Biochemist: How does a binder grip a surface made largely of small side chains, prolines and exposed backbone, with an arginine close to an aspartate? That is the problem at this site on bacterial aspartate 1-decarboxylase.

The target sequence is: MYRTFLKTKLHRVTLTAADPDYEGSISIDRTLCRAAGLLEYEQVDVLDINNGSRFTTYVIYGEPGQVQVNGAAARLVRPGDLVIVLAYCRLEEAEVATHRPRVVLMGPGNVIASTEDKPLELP

The starting minibinder, of 88 residues, is: SREERIERLDERLEEAHQRFLRQFQREYREENGGKEPPVDPKEFRSFAVLFAYLQSPAMRNDPVAQRIRRQMLRVQERIARELRRINQ

Co-folded model of the target and the binder:
Amino acid sequence: MYRTFLKTKLHRVTLTAADPDYEGSISIDRTLCRAAGLLEYEQVDVLDINNGSRFTTYVIYGEPGQVQVNGAAARLVRPGDLVIVLAYCRLEEAEVATHRPRVVLMGPGNVIASTEDKPLELP
Amino acid sequence: SREERIERLDERLEEAHQRFLRQFQREYREENGGKEPPVDPKEFRSFAVLFAYLQSPAMRNDPVAQRIRRQMLRVQERIARELRRINQ
Repeated sequence: MYRTFLKTKLHRVTLTAADPDYEGSISIDRTLCRAAGLLEYEQVDVLDINNGSRFTTYVIYGEPGQVQVNGAAARLVRPGDLVIVLAYCRLEEAEVATHRPRVVLMGPGNVIASTEDKPLELP
Repeated sequence: SREERIERLDERLEEAHQRFLRQFQREYREENGGKEPPVDPKEFRSFAVLFAYLQSPAMRNDPVAQRIRRQMLRVQERIARELRRINQ
């Protein structure tokens, strides 16, 4: 049996641009992707902290400092908004006990404040 | 406290942001015959937004944008070092 778990979270990253005329995606600085373990074309959910919007899209690698929402979802967000980017994974029961979701906390200026692989607490 | 140190970094970054925004507007006008940049300055709500804009297709080949972005990168690197110290 498989369960869906958080794989990684970019917490409180600042959106730097929103382009409704580009193909739907989220462009994310390659260094942030590497820190989060996100690959290009990986499915992510994006939650906008400033307005409560939530949407699903996929990652494309972005330029240094870039976090840009592209396509129709760009109408849901505004540059300067704080967002959470979430990726999920499917785990077999045997994998659950050793799974450590990665949380990347963002600091000022989209500088990484910390990265943590959080151990799961089992009942 | 750790939270107070992060708050001071935010304040310093916001001060740097305002200086870089004024510098960008001034130097862009000087290089472009008095024309304003093609984006409303109010859209640059934070350091991160301005920093990424200066690398955008519209600006990446502009000599003013390149110079200011290099200066902003040095500030970003200092913030990164301070955050690492706070988290140790």

Structural biologist: It starts with three helices and a loop against the target's strands and loops. Every structure and outcome here is computed, with no measured affinity behind it. Each round edits the parent, meaning the best design so far.

Biochemist: The first edit is R60Y, at a binder loop arginine that only grazes target E63. What happens?

Structural biologist: It is predicted to weaken binding, so the parent stays. The tyrosine finds no lasting contact, while binder Q55 gains a hydrogen bond to the backbone of target P64. These contacts don't explain the loss.

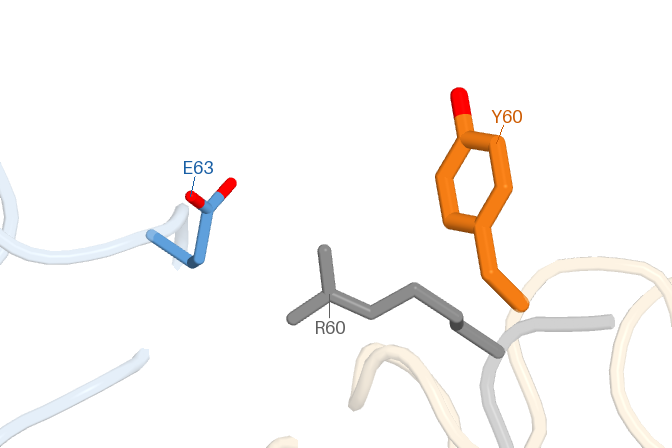
Binder edit R60Y near target E63, with the old side chain gray, the new one orange and the target's residues blue. Here and below, any dashes link polar atoms that lie close in one sampled model; the text goes by what most predictions agree on, which may be fewer bonds.

Biochemist: And R45H? This loop arginine lies against target R78 and G80, hydrogen-bonds to the P79 backbone and forms a salt bridge with D81, though it shares R78's positive charge.

Structural biologist: Predicted affinity is far lower, and the binder cannot be placed reliably. Histidine is shorter and mostly neutral, so it probably cannot replace that network.

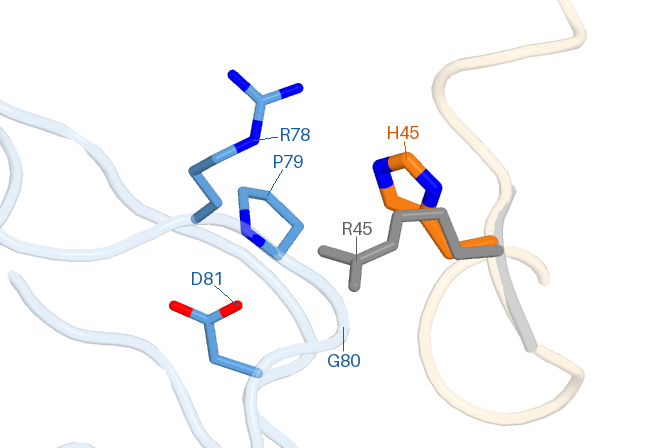
Binder edit R45H with target R78, P79, G80 and D81.

Biochemist: What about V49F with L83V? Binder V49, in helix 2, rests on target P79, and binder L83, in helix 3, covers target P108, V111 and A113.

Structural biologist: The calculation strongly disfavors the pair and gives no trustworthy bound arrangement. Phenylalanine may crowd its spot, or valine may fall short of the nonpolar patch, but their effects can't be separated.

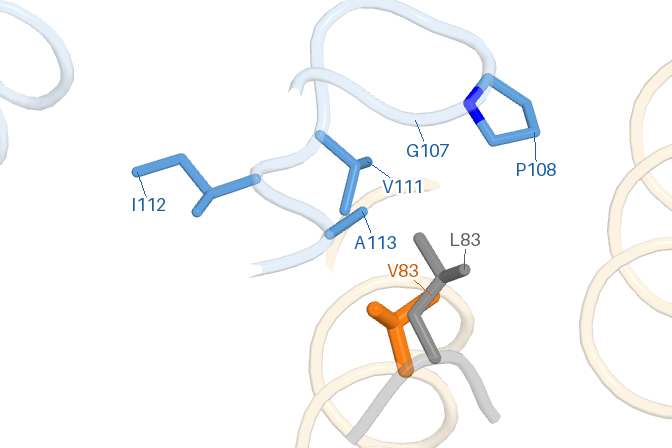
Binder edit L83V with target P108, V111 and A113 among the residues drawn.

Biochemist: Next come R8A in helix 1 and E43Q in the loop. Neither original residue keeps contact with the target.

Structural biologist: Predicted affinity is about the same, and the parent is retained. The replacements also stay clear of the target, so these charges seem to matter little.

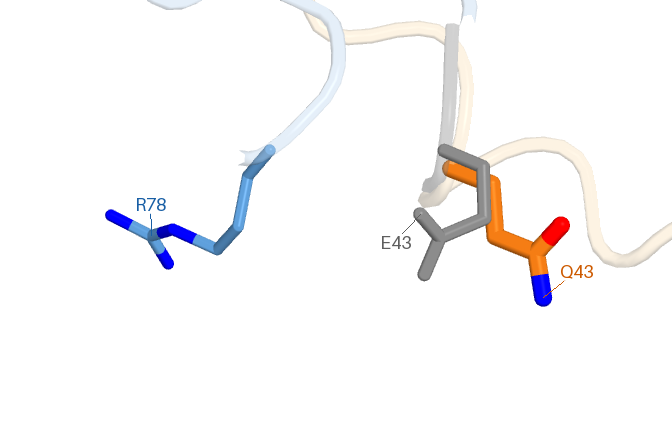
Binder edit E43Q with target R78.

Biochemist: What does R45S do, putting a small polar residue where arginine meets the target from R78 to D81?

Structural biologist: It is expected to hurt. Serine merely brushes target P79 and G80. Losing the salt bridge and backbone hydrogen bond probably outweighs any relief from repulsion by target R78. Why histidine fares worse still is unclear.

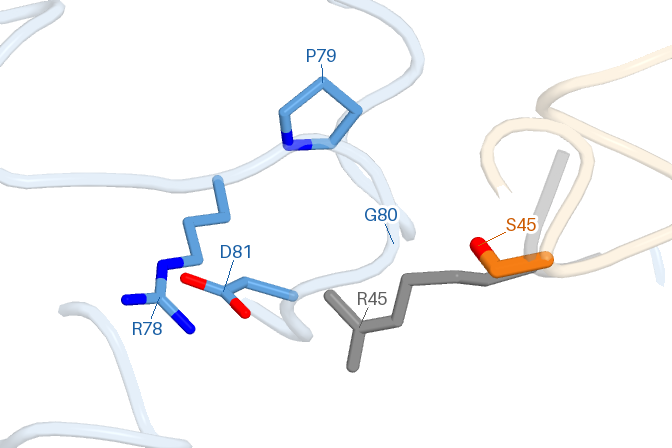
Binder edit R45S with target R78, P79, G80 and D81.

Biochemist: Suppose R45H comes with A52L, changing both that arginine and the helix 2 alanine that sits on target T16?

Structural biologist: That is expected to be a much weaker binder, with no dependable placement. R45H alone already carries a large penalty, so we learn little about leucine except that it offers no rescue.

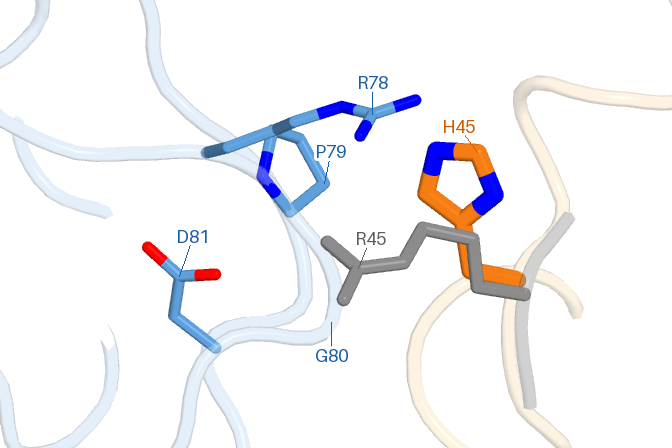
Binder edit R45H, with the variant laid onto the earlier design's pose, beside target R78, P79, G80 and D81.

Biochemist: How about D10N and A52E? Binder D10, in helix 1, touches target P108, and the alanine again rests on target T16.

Structural biologist: Together they are predicted to weaken binding. The asparagine still touches target P108, while the glutamate keeps target T16 and adds packing and a hydrogen bond with Q66. Elsewhere, binder I79 gains target P108, but binder A48 loses target G109. The larger side chain might shift helix 2, though neither edit is isolated. An added hydrogen bond need not improve a design.

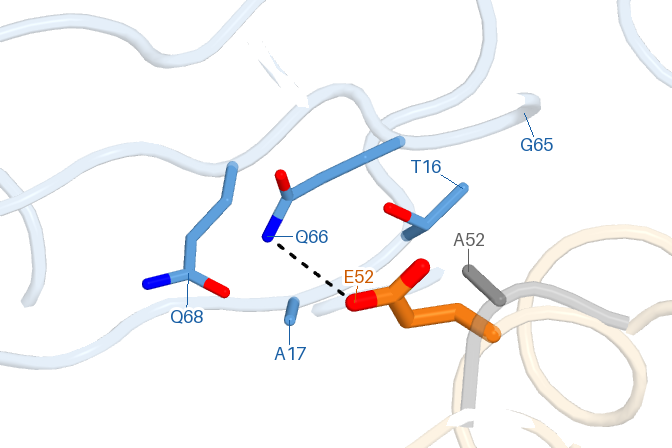
Binder edit A52E with target T16, Q66 and their neighbors.

Biochemist: Then V49Q alone, at the valine lying on target P79?

Structural biologist: Predicted affinity drops steeply, and no convincing complex emerges. Both glutamine and the earlier phenylalanine are larger than valine, which suggests that this spot suits a compact nonpolar side chain.

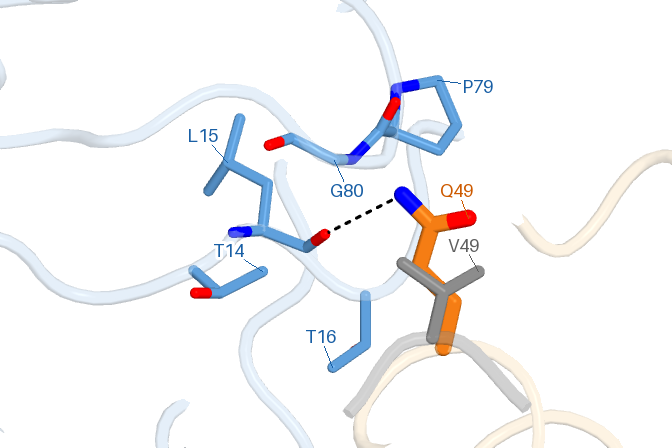
Binder edit V49Q with target T14, L15, T16, P79 and G80.

Biochemist: Next door is A48P. That helix 2 alanine contacts target T14 and G109.

Structural biologist: This is predicted to strengthen binding, and the variant becomes the parent. Proline keeps those contacts and also reaches target N110. Its ring probably fills a little more space, and near the start of a helix, where proline is often tolerated, it may steady the backbone.

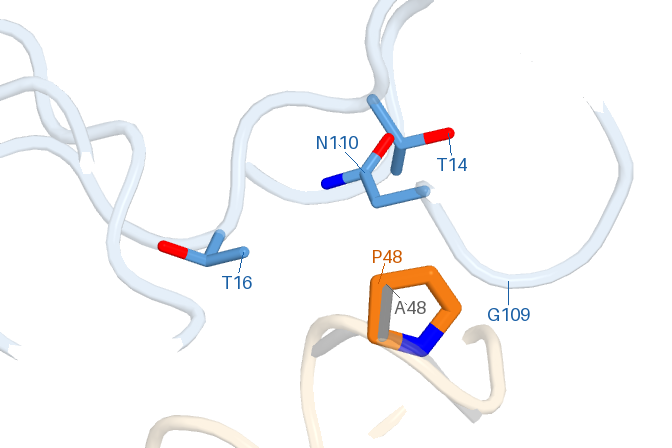
Binder edit A48P with target T14, T16, G109 and N110.

Biochemist: Now P48Y with R69K. The proline meets target T14, G109 and N110, and binder R69, in helix 3, hydrogen-bonds to the backbone of target P64.

Structural biologist: The pair is heavily disfavored by the calculation, leaving the binder's position uncertain. Tyrosine may be too bulky where alanine and proline fit, although the lysine could contribute too. The parent keeps its proline.

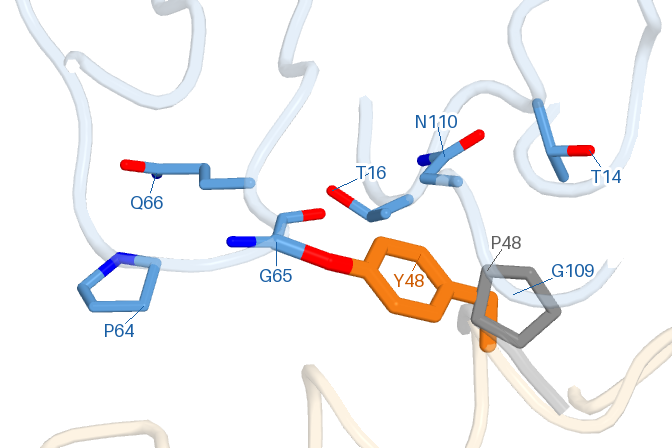
Binder edit P48Y with target T14, G109, N110 and surrounding residues.

Biochemist: What of R12E and R67K, in helices 1 and 3? Neither arginine has a persistent partner on the target.

Structural biologist: Predicted binding is essentially unchanged, and neither edit is kept. The new residues find no partner either, which probably explains why even a charge reversal is tolerated.

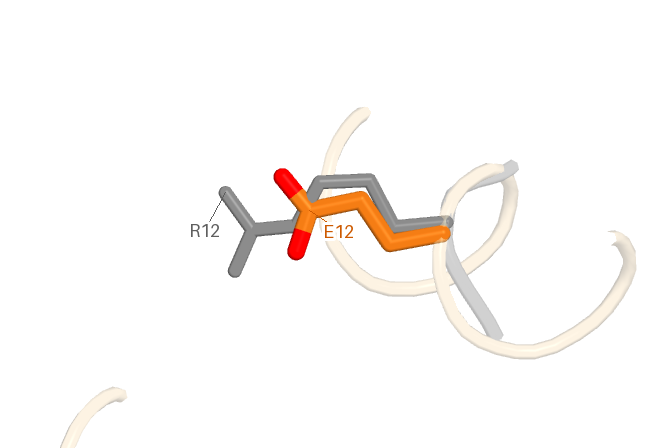
Binder edit R12E, with no target residue near enough to draw.

Biochemist: And D10Q with S46N? The aspartate lies against target P108, while the loop serine only skims target T14 and G80.

Structural biologist: Predicted affinity is higher, so both edits join A48P in the parent. Glutamine maintains the contact with target P108, and asparagine hydrogen-bonds to the backbone of target G80. An amide reaching backbone that serine barely approaches is a plausible explanation, but this round cannot assign credit to either edit.

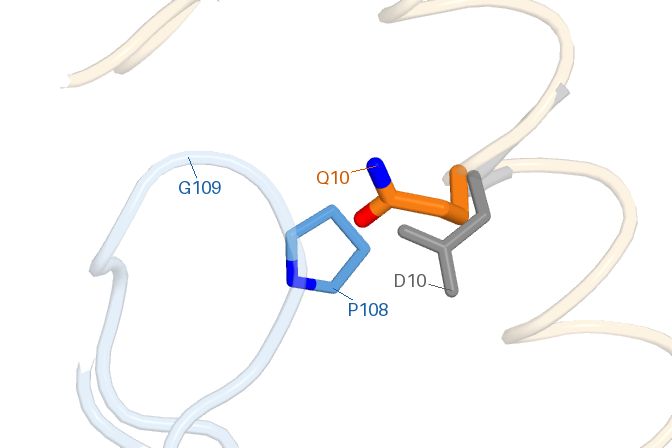
Binder edit D10Q with target P108 and G109.

Biochemist: What happens with E31A, at a helix 1 glutamate that doesn't engage the target?

Structural biologist: The calculation shows no real preference, so the parent stands. Alanine is also away from the interface, where losing the charge presumably has little effect.

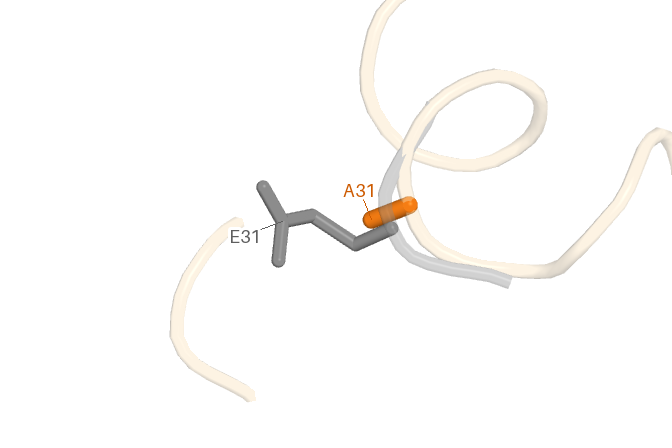
Binder edit E31A, with no target residue close enough to appear.

Biochemist: How does R45Q fare? In this parent the arginine still sits near target R78, bonds to the P79 backbone, touches G80 and pairs with D81.

Structural biologist: It is expected to be a weaker binder. Glutamine preserves the hydrogen bond to target P79, but loses the salt bridge and the G80 packing. Binder N46 also loses its bond to target G80. Holding P79 alone seems insufficient, and arginine may help position its neighbor.

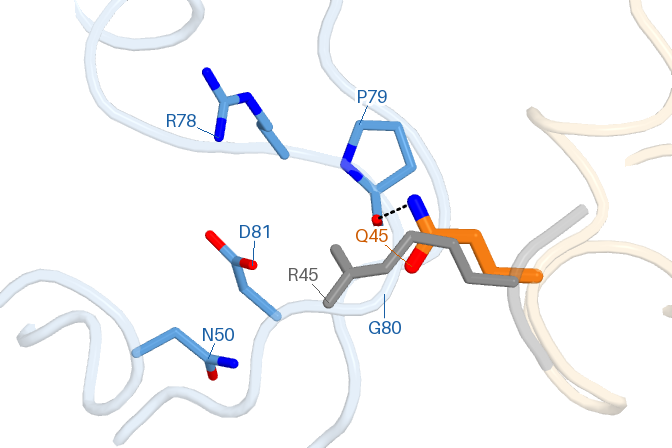
Binder edit R45Q with target N50, R78, P79, G80 and D81.

Biochemist: Consider R69F and Q76R, both in helix 3. The arginine bonds to the backbone of target P64, and the glutamine bonds to that of target G109 while leaning on V111.

Structural biologist: Predicted affinity hardly moves, and the pair is not carried forward. Phenylalanine makes no sustained contact. Binder R76 keeps the glutamine's interactions and adds a hydrogen bond to the backbone of target N110. A gain may offset a loss, or both may be minor.

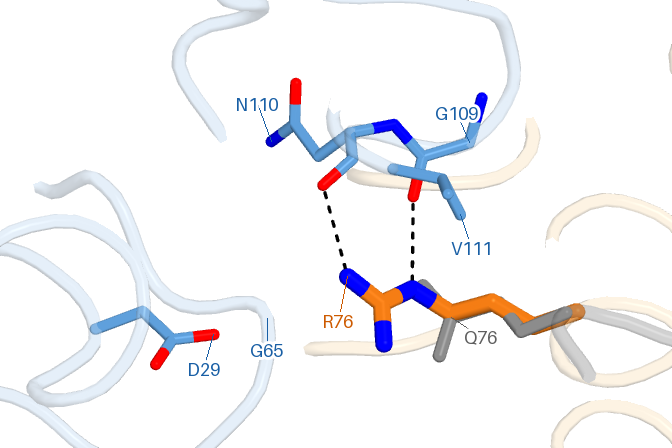
Binder edit Q76R with target G109, N110 and V111 among the residues drawn.

Biochemist: What about L13F, where the helix 1 leucine rests on target P108?

Structural biologist: It is expected to hurt badly. Phenylalanine touches target P108 and G109, and binder A80 now meets target V111. However, binder I79 loses V111, and binder N46 loses its hydrogen bond to target G80. The ring probably pushes the binder into a different seating, disturbing contacts well beyond its own.

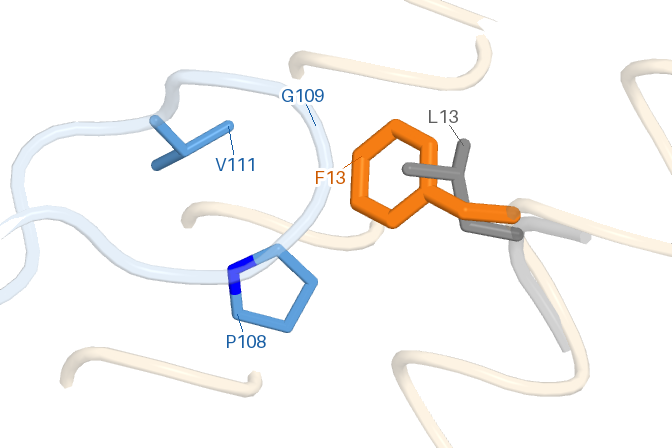
Binder edit L13F with target P108, G109 and V111.

Biochemist: And L9V with R45K? The helix 1 leucine hardly reaches target P108, while the arginine engages target P79, G80 and D81 beside R78.

Structural biologist: The calculation disfavors the pair. Valine now packs against target P108, but lysine only grazes P79 and G80, with no salt bridge, and binder N46 again loses its backbone bond. The valine's share is unknown, but the pattern fits the other replacements of binder R45: arginine's reach and branched, hydrogen-bonding tip seem to matter beyond its charge.

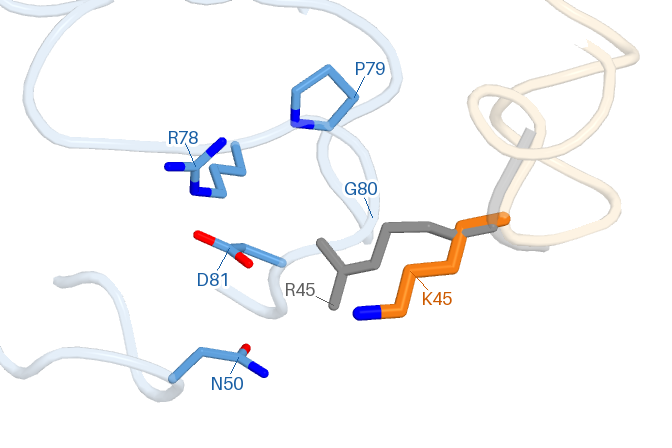
Binder edit R45K with target N50, R78, P79, G80 and D81.

Biochemist: Which design comes out best overall?

Structural biologist: The one carrying D10Q, S46N and A48P. It is predicted to bind far better than the start, and its interface is modelled with confidence.

Its sequence is: SREERIERLQERLEEAHQRFLRQFQREYREENGGKEPPVDPKEFRNFPVLFAYLQSPAMRNDPVAQRIRRQMLRVQERIARELRRINQ

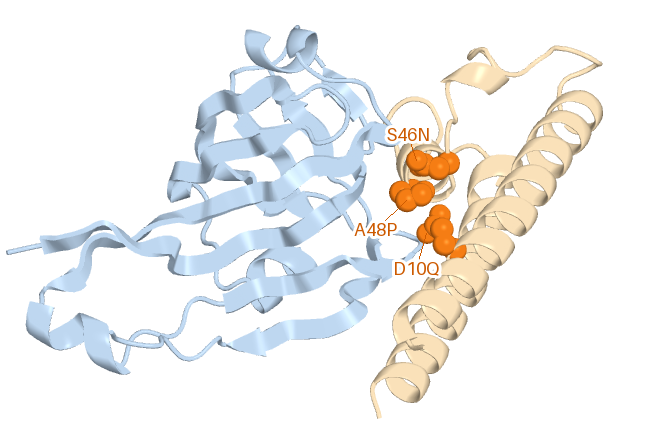
The whole final complex, with the target pale blue, the binder pale orange and the side chains changed by D10Q, S46N and A48P as orange spheres.

Biochemist: So what does this target want from a binder?

Structural biologist: The predictions favor arginine at binder position 45, joining the backbone of target P79 to the charge of D81. Nearby they favor compact binder residues: proline at 48 against target T14, G109 and N110, and valine at 49 on target P79. Binder N46, bonding to the backbone of target G80, and binder Q10, on target P108, are favored as a pair.

Around that center, the favored design lays its aliphatic I6, L13, I79 and L83 over the target patch of P108, V111 and A113. Binder F51 and A52 rest on target G65 and T16, and binder R69, Q76 and N87 hydrogen-bond to target backbone, though most of these positions are never varied alone.

The predictions argue against replacing binder R45, even with lysine, against an aromatic ring at binder positions 13 or 60, and against glutamine at 49. Paired edits suggest, less firmly, avoiding bulk at 48, 49 and 52 or shortening 83. Most charge changes away from the interface make little difference. What the predictions favor overall is a close fit, with polar groups that reach the target's backbone without displacing their neighbors.